An arginine on a helix of the target, a GNAT-family acetyltransferase from the Terrabacteria group, marks a site that includes several more arginines and a glycine-rich loop.

Target sequence: MSWSIEEVDWTHPAAEALRAAQRRELDERYGRDDHEPGAKPSAADVPVFLLALDEAGEAVACGGLRPLGEDVLGPGVIEVKRMFVAPHARGTGVARAVLRALEERARERGAVRLVLETGTLQPDAIRFYSREGYAPVPLFGAYAGSDISVCFGRDL

Starting minibinder: MAFEEFAAEMARRGDSEEMVREFLRRYGDDPDLRYLAGDLLAERDEYPPEQIADELVEALEEARRR

Here is the predicted structure of the unmutated complex.
Amino acid sequence: MSWSIEEVDWTHPAAEALRAAQRRELDERYGRDDHEPGAKPSAADVPVFLLALDEAGEAVACGGLRPLGEDVLGPGVIEVKRMFVAPHARGTGVARAVLRALEERARERGAVRLVLETGTLQPDAIRFYSREGYAPVPLFGAYAGSDISVCFGRDL
Amino acid sequence: MAFEEFAAEMARRGDSEEMVREFLRRYGDDPDLRYLAGDLLAERDEYPPEQIADELVEALEEARRR
Repeated sequence: MSWSIEEVDWTHPAAEALRAAQRRELDERYGRDDHEPGAKPSAADVPVFLLALDEAGEAVACGGLRPLGEDVLGPGVIEVKRMFVAPHARGTGVARAVLRALEERARERGAVRLVLETGTLQPDAIRFYSREGYAPVPLFGAYAGSDISVCFGRDL
Repeated sequence: MAFEEFAAEMARRGDSEEMVREFLRRYGDDPDLRYLAGDLLAERDEYPPEQIADELVEALEEARRR
């Protein structure tokens, strides 16, 4: 199976739908809606948002890049946000396709490192990032002090 | 034979496809295990067979603890 990866505005309806589905799934997994510390990502701070489209043109996966202030982890570090695969597209390899495309977009913007946060209750995500070459890093930014967060990073 | 033993043999042969397909046959009713296996099957040429075996065995052990 192959996907087309398209960059869209944060506010694109399919992007909003996938992020809403992700939020519902995570709220259920953690049993609450306050599991993400810090300011919510927005159009103002997520300049790159990608959709993976299937052969019928339906958006089935997404992810975005949020530049970090240099005071957080120094220059050239960008955060991956809102990685999500719709349930019907899981087990197809599309998550890796989105992640690799995000890495390429980050390189084009001069990034030397990607970082991300996921949750202690997301063993599937932890396995995925580890398999894809990400290693644990100290909690950064708003995640410092979170007892439900794990952070990963990869040099590009 | 236990899956761990089978996976080790398939890793020695470099047969990632058969390893993952057998995992799916045994455990594919669990959605989390099915999704993992599906990803590994789709991208099997991107990883050493031993890494695939380790991923499957760890996920199976974790599922058994639930």

Nothing here comes from an experiment: structures and binding effects alike are computed. Each mutant is compared with the template, the best design so far. Residues numbered up to 66 are the binder's, and higher numbers are the target's.

Binder Glu46, in helix 3, forms a salt bridge with target Arg96. Is E46Q affinity-enhancing, affinity-reducing or neutral?

Prediction: Affinity-reducing. Gln46 still lies against Arg96 and hydrogen-bonds to it, but a neutral amide probably cannot replace the charge attraction.

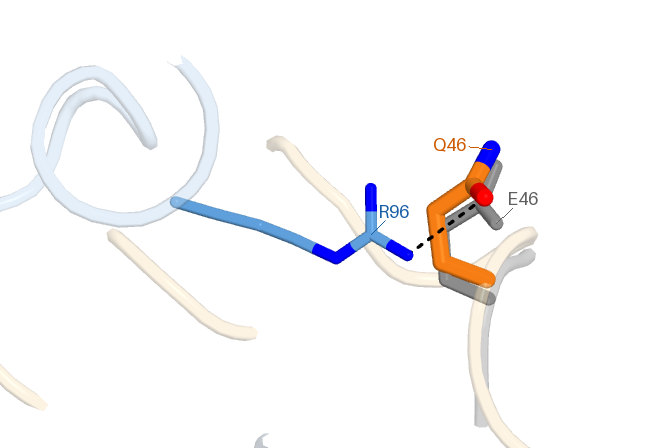
E46Q beside Arg96, with the old side chain gray, the new one orange and target residues blue. Each close-up shows one of several predicted models, with close polar atoms joined by dashes; only those that persist from model to model count as bonds in the text.

Binder Tyr47, in a loop, rests against target Arg131 and Glu132 and hydrogen-bonds to the latter. Is Y47D a stronger binder or a weaker one?

Prediction: Much weaker, with no reliable placement on the target. Aspartate likely fails because it removes the ring and brings negative charge near Glu132.

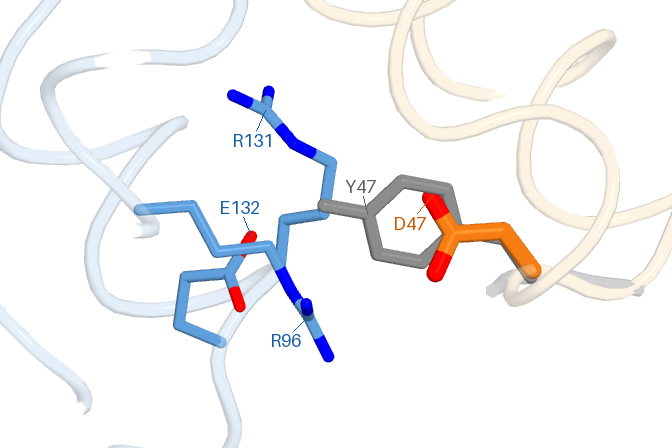
Y47D laid onto the template's pose, with Arg96, Arg131 and Glu132.

Binder Glu55, in helix 4, lies along Arg131 in a salt bridge. If we swap in E55F, does the hold on the target change?

Prediction: Yes, it loosens sharply, and no dependable complex emerges. A bulky ring without polar groups seems a poor partner for this arginine.

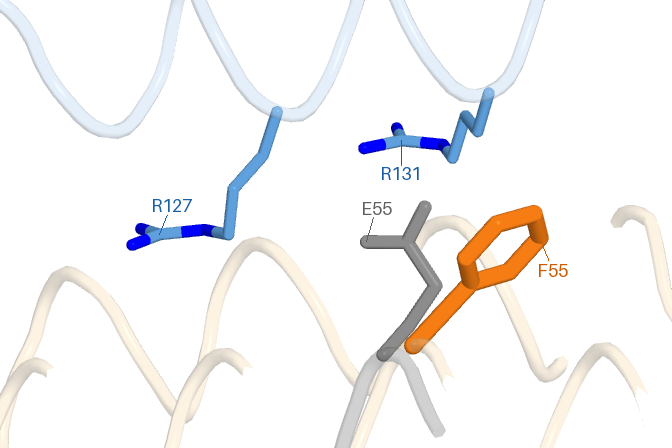
E55F with Arg127 and Arg131.

E55Y replaces the same salt-bridging glutamate with a ring bearing a hydroxyl. Does it retain less affinity than the template?

Prediction: Yes, far less, and the binding mode is again uncertain. The hydroxyl apparently cannot make up for a large, rigid ring.

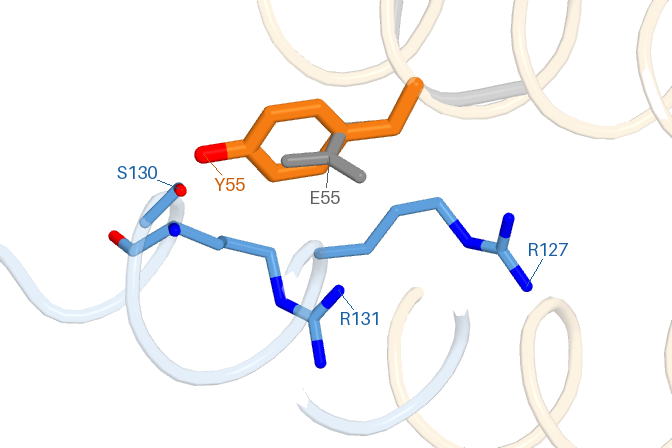
E55Y overlaid on the template's pose, with Arg127, Ser130 and Arg131.

Binder Tyr35, in helix 3, leans on target Arg90. Would Y35D be preferred for engaging the target?

Prediction: Yes, it binds better and becomes the template. Asp35 keeps the contact, and Gln51 gains a hydrogen bond to the Arg131 backbone. Negative charge plausibly suits Arg90, although no salt bridge appears.

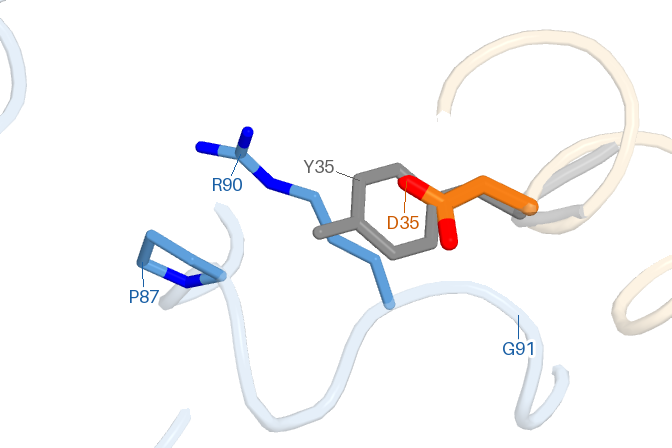
Y35D with Pro87, Arg90 and Gly91.

Binder Leu40, in helix 3, touches Arg131. Does binding rise after L40Y?

Prediction: No, it falls. Tyr40 still meets Arg131, Asp39 gains a salt bridge to it, and Ala42 reaches Thr92. However, Gln51 loses its hydrogen bond and Glu55 its close fit against Arg131, suggesting that the larger ring disturbs its neighbors.

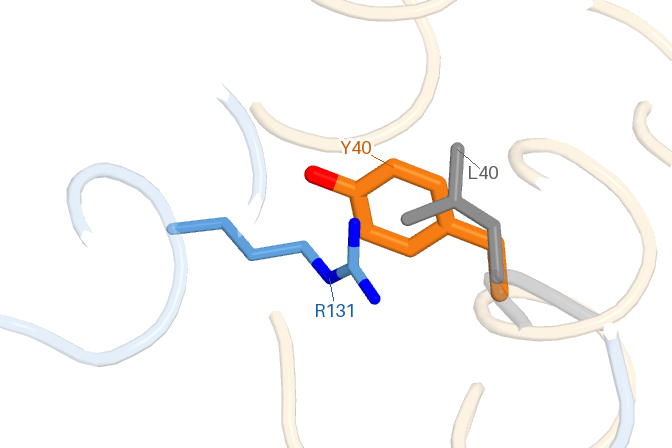
L40Y with Arg131.

Binder Asp39, in helix 3, hydrogen-bonds to the backbone of target Gly91, Thr92 and Gly93. Does D39T enhance affinity, reduce it or leave it alone?

Prediction: It reduces affinity greatly, leaving no credible docked structure. A carboxylate can accept hydrogen bonds from several backbone amides at once, which threonine probably cannot match.

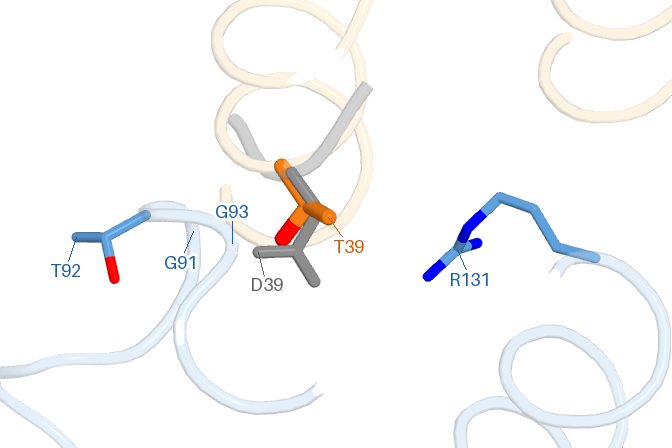
D39T with Gly91, Thr92, Gly93 and Arg131.

The template's Asp35 sits against Arg90. Which better describes D35S, stronger or weaker?

Prediction: Weaker. Ser35 only grazes Arg90 and Gly91, and Glu62 slips off Pro123. Since serine is also small, aspartate's advantage over tyrosine likely involves charge more than reduced bulk.

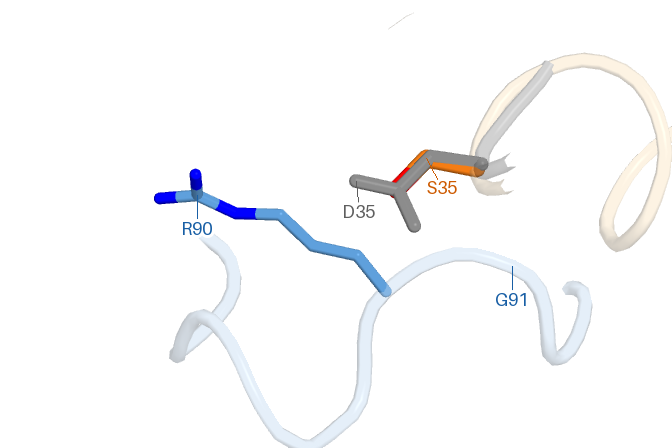
D35S with Arg90 and Gly91.

Binder Glu62, in helix 4, touches target Pro123 and forms a salt bridge with Arg127. With E62D, does the binder hold on any differently?

Prediction: Not really, so the template stays. Asp62 leaves Pro123 but keeps the salt bridge, which may matter more. Elsewhere, Leu36 meets Arg127 and Gln51 loses its hydrogen bond.

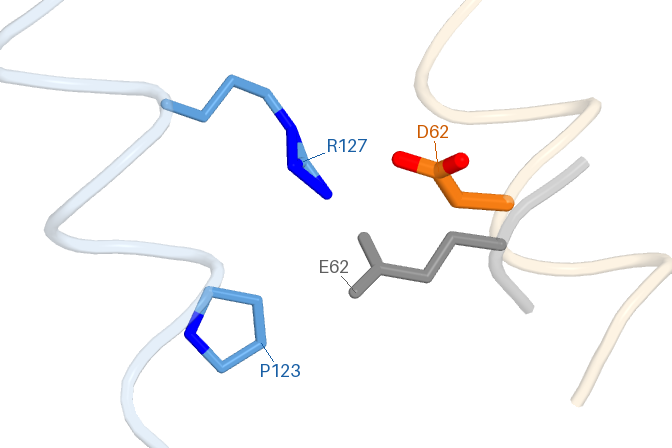
E62D with Pro123 and Arg127.

Glu55 still pairs with the charge of Arg131. Does E55Q retain less affinity than the template?

Prediction: No, it holds more and is carried forward. Gln55 hydrogen-bonds to both Arg131 and the Arg127 backbone, while Asp39 takes up a salt bridge with Arg131. The likely advantage is that an amide can donate hydrogen bonds as well as accept them.

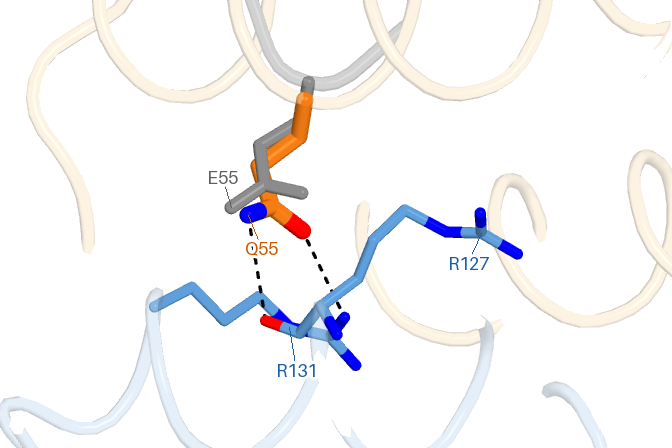
E55Q with Arg127 and Arg131.

Binder Gln51, in helix 4, hydrogen-bonds to the Arg131 backbone. Would Q51E be preferred over the template?

Prediction: No, the template binds better. Glu51 touches Arg131 without that bond, and Glu62 loses Pro123. If the partner is the backbone carbonyl, a carboxylate has no hydrogen to offer it.

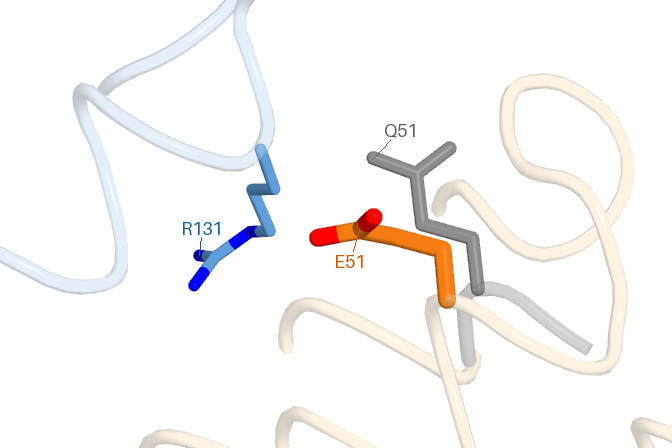
Q51E with Arg131.

Binder Ala2, in a loop at the chain's start, has no lasting contact with the target. Does binding rise after A2S?

Prediction: No, it stays flat, and alanine is kept. Serine makes no lasting contact either, which probably explains the indifference.

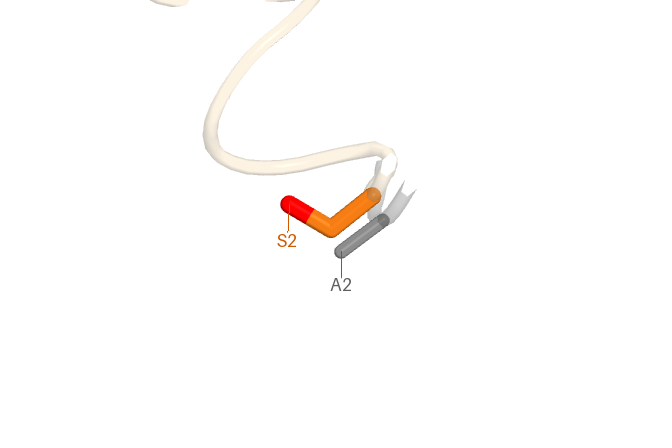
A2S, with no target residue near enough to draw.

Binder Glu43, in helix 3, touches Gly93 and Arg96 and lies near the like-charged Glu132. Is E43G enhancing, reducing or neutral for affinity?

Prediction: Affinity-enhancing, and it joins the template. Gly43 makes no steady contact, while Glu58 gains a salt bridge with Arg127. Relief of repulsion from Glu132 may outweigh the losses, which include Gln51's hydrogen bond and Ala59's fit against Arg127.

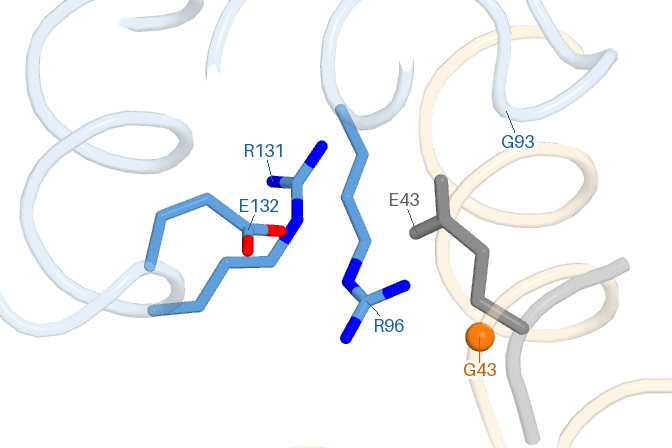
E43G with Gly93, Arg96, Arg131 and Glu132.

Binder Ala59, in helix 4, now only brushes Arg127. Is A59E the stronger binder or the weaker?

Prediction: Far weaker. Glu59 forms a salt bridge with Arg127, but Glu58 loses its own. That exchange alone does not explain so large a drop, though crowding between Glu58 and Glu62 may contribute.

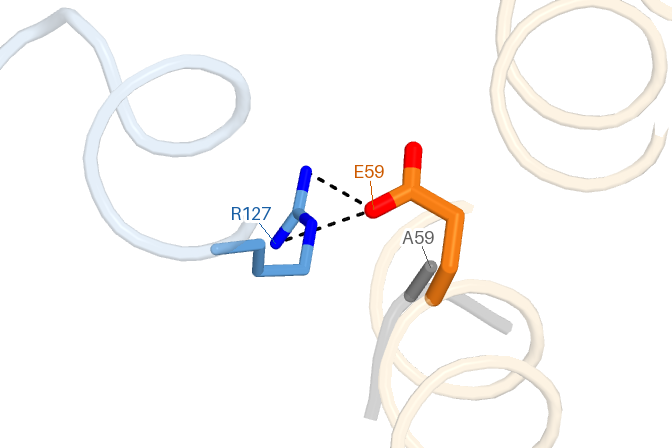
A59E with Arg127.

Tyr47 still covers Arg131 and hydrogen-bonds to Glu132. If we swap in Y47I, does the grip change?

Prediction: Yes, it weakens severely, with no trustworthy bound arrangement. Since both isoleucine and aspartate fare badly, the position seems to need tyrosine's flat ring, its hydroxyl or both.

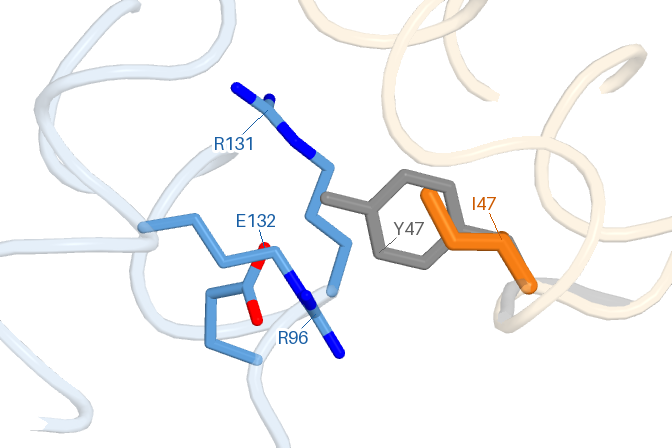
Y47I set onto the template's pose, with Arg96, Arg131 and Glu132.

Binder Glu58, in helix 4, forms a salt bridge with Arg127. Does E58W retain less affinity?

Prediction: No, about the same, and glutamate stays. Trp58 spreads over Ile126, Arg127 and Ser130, while Gln51 regains its hydrogen bond and Ala59 its contact. These gains appear to balance the lost charge pair.

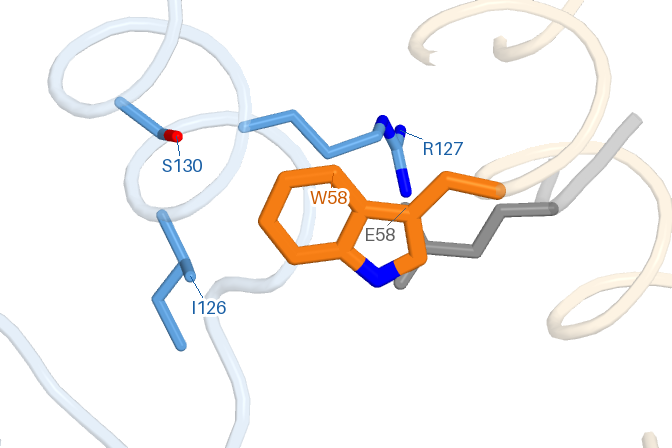
E58W with Ile126, Arg127 and Ser130.

Gln55 nestles against Arg127 and Arg131, hydrogen-bonding to both. Would Q55M be preferred for engaging the target?

Prediction: No, the template binds far better, and the mutant finds no convincing position. Methionine is similar in size and flexibility, so the missing amide is the likely cause.

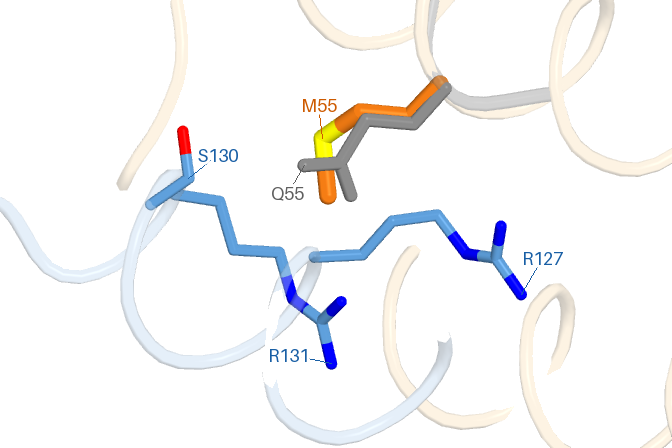
Q55M placed on the template's pose, with Arg127, Ser130 and Arg131.

Q55I exchanges that same hydrogen-bonding glutamine for a branched hydrocarbon. Does binding rise?

Prediction: No, it falls steeply, and the placement is unresolved. Taken together, the mutants at this position suggest a need for a slender side chain with a polar tip.

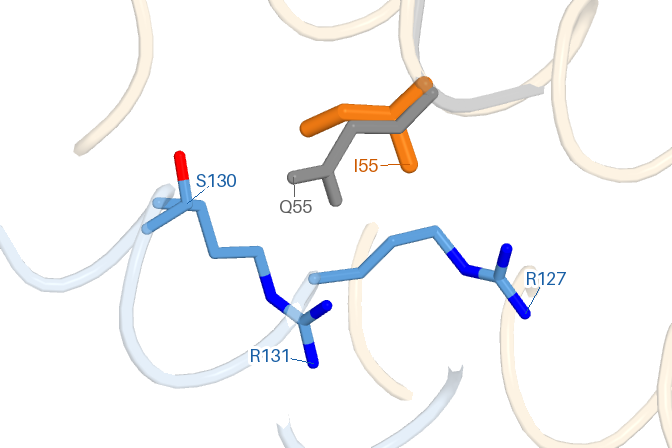
Q55I superposed on the template's pose, with Arg127, Ser130 and Arg131.

Glu46 keeps its salt bridge with Arg96. How would you classify the effect of E46D on affinity?

Prediction: Neutral, so the template stands. Asp46 preserves both the contact and the salt bridge. Set beside E46Q, this suggests that charge matters more than length here.

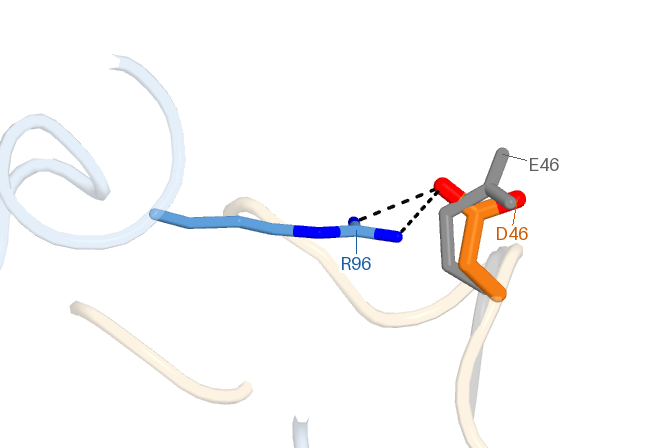
E46D with Arg96.

The best design overall is Y35D/E43G/E55Q. It is predicted to bind far better than the starting minibinder, with a confidently modelled interface.

Final sequence: MAFEEFAAEMARRGDSEEMVREFLRRYGDDPDLRDLAGDLLAGRDEYPPEQIADQLVEALEEARRR

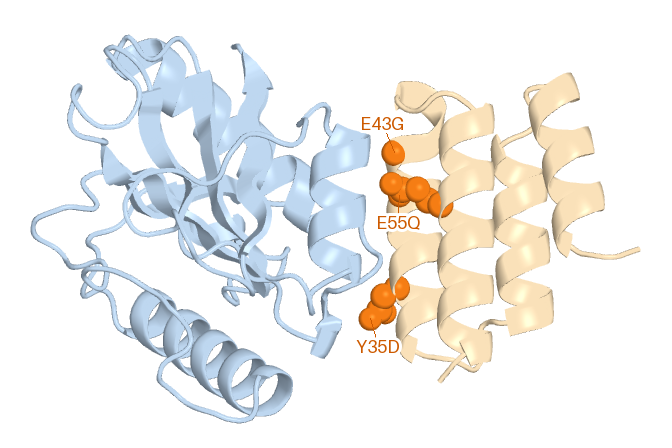
The final complex, target pale blue and binder pale orange, with side chains that differ from the start as orange spheres.

The predictions favor a binder built around three sensitive positions. Aspartate at 39 grips the backbone of the target's Gly91–Gly93 loop and pairs with Arg131. Tyrosine at 47 lies against Arg131 and hydrogen-bonds to Glu132. Glutamine at 55 links Arg131 and the Arg127 backbone, where glutamate serves less well and aromatic or hydrophobic side chains fare very poorly.

Around these, the predictions favor acids facing the target's arginines: aspartate at 35 for Arg90, and either aspartate or glutamate at 46 for Arg96 and at 62 for Arg127. Position 58 accepts glutamate or tryptophan. Extra negative charge is not welcome everywhere, however. Keep glutamine at 51 and alanine at 59, and prefer glycine to glutamate at 43, near the target's Glu132. Also avoid enlarging Leu40 to tyrosine beside Arg131.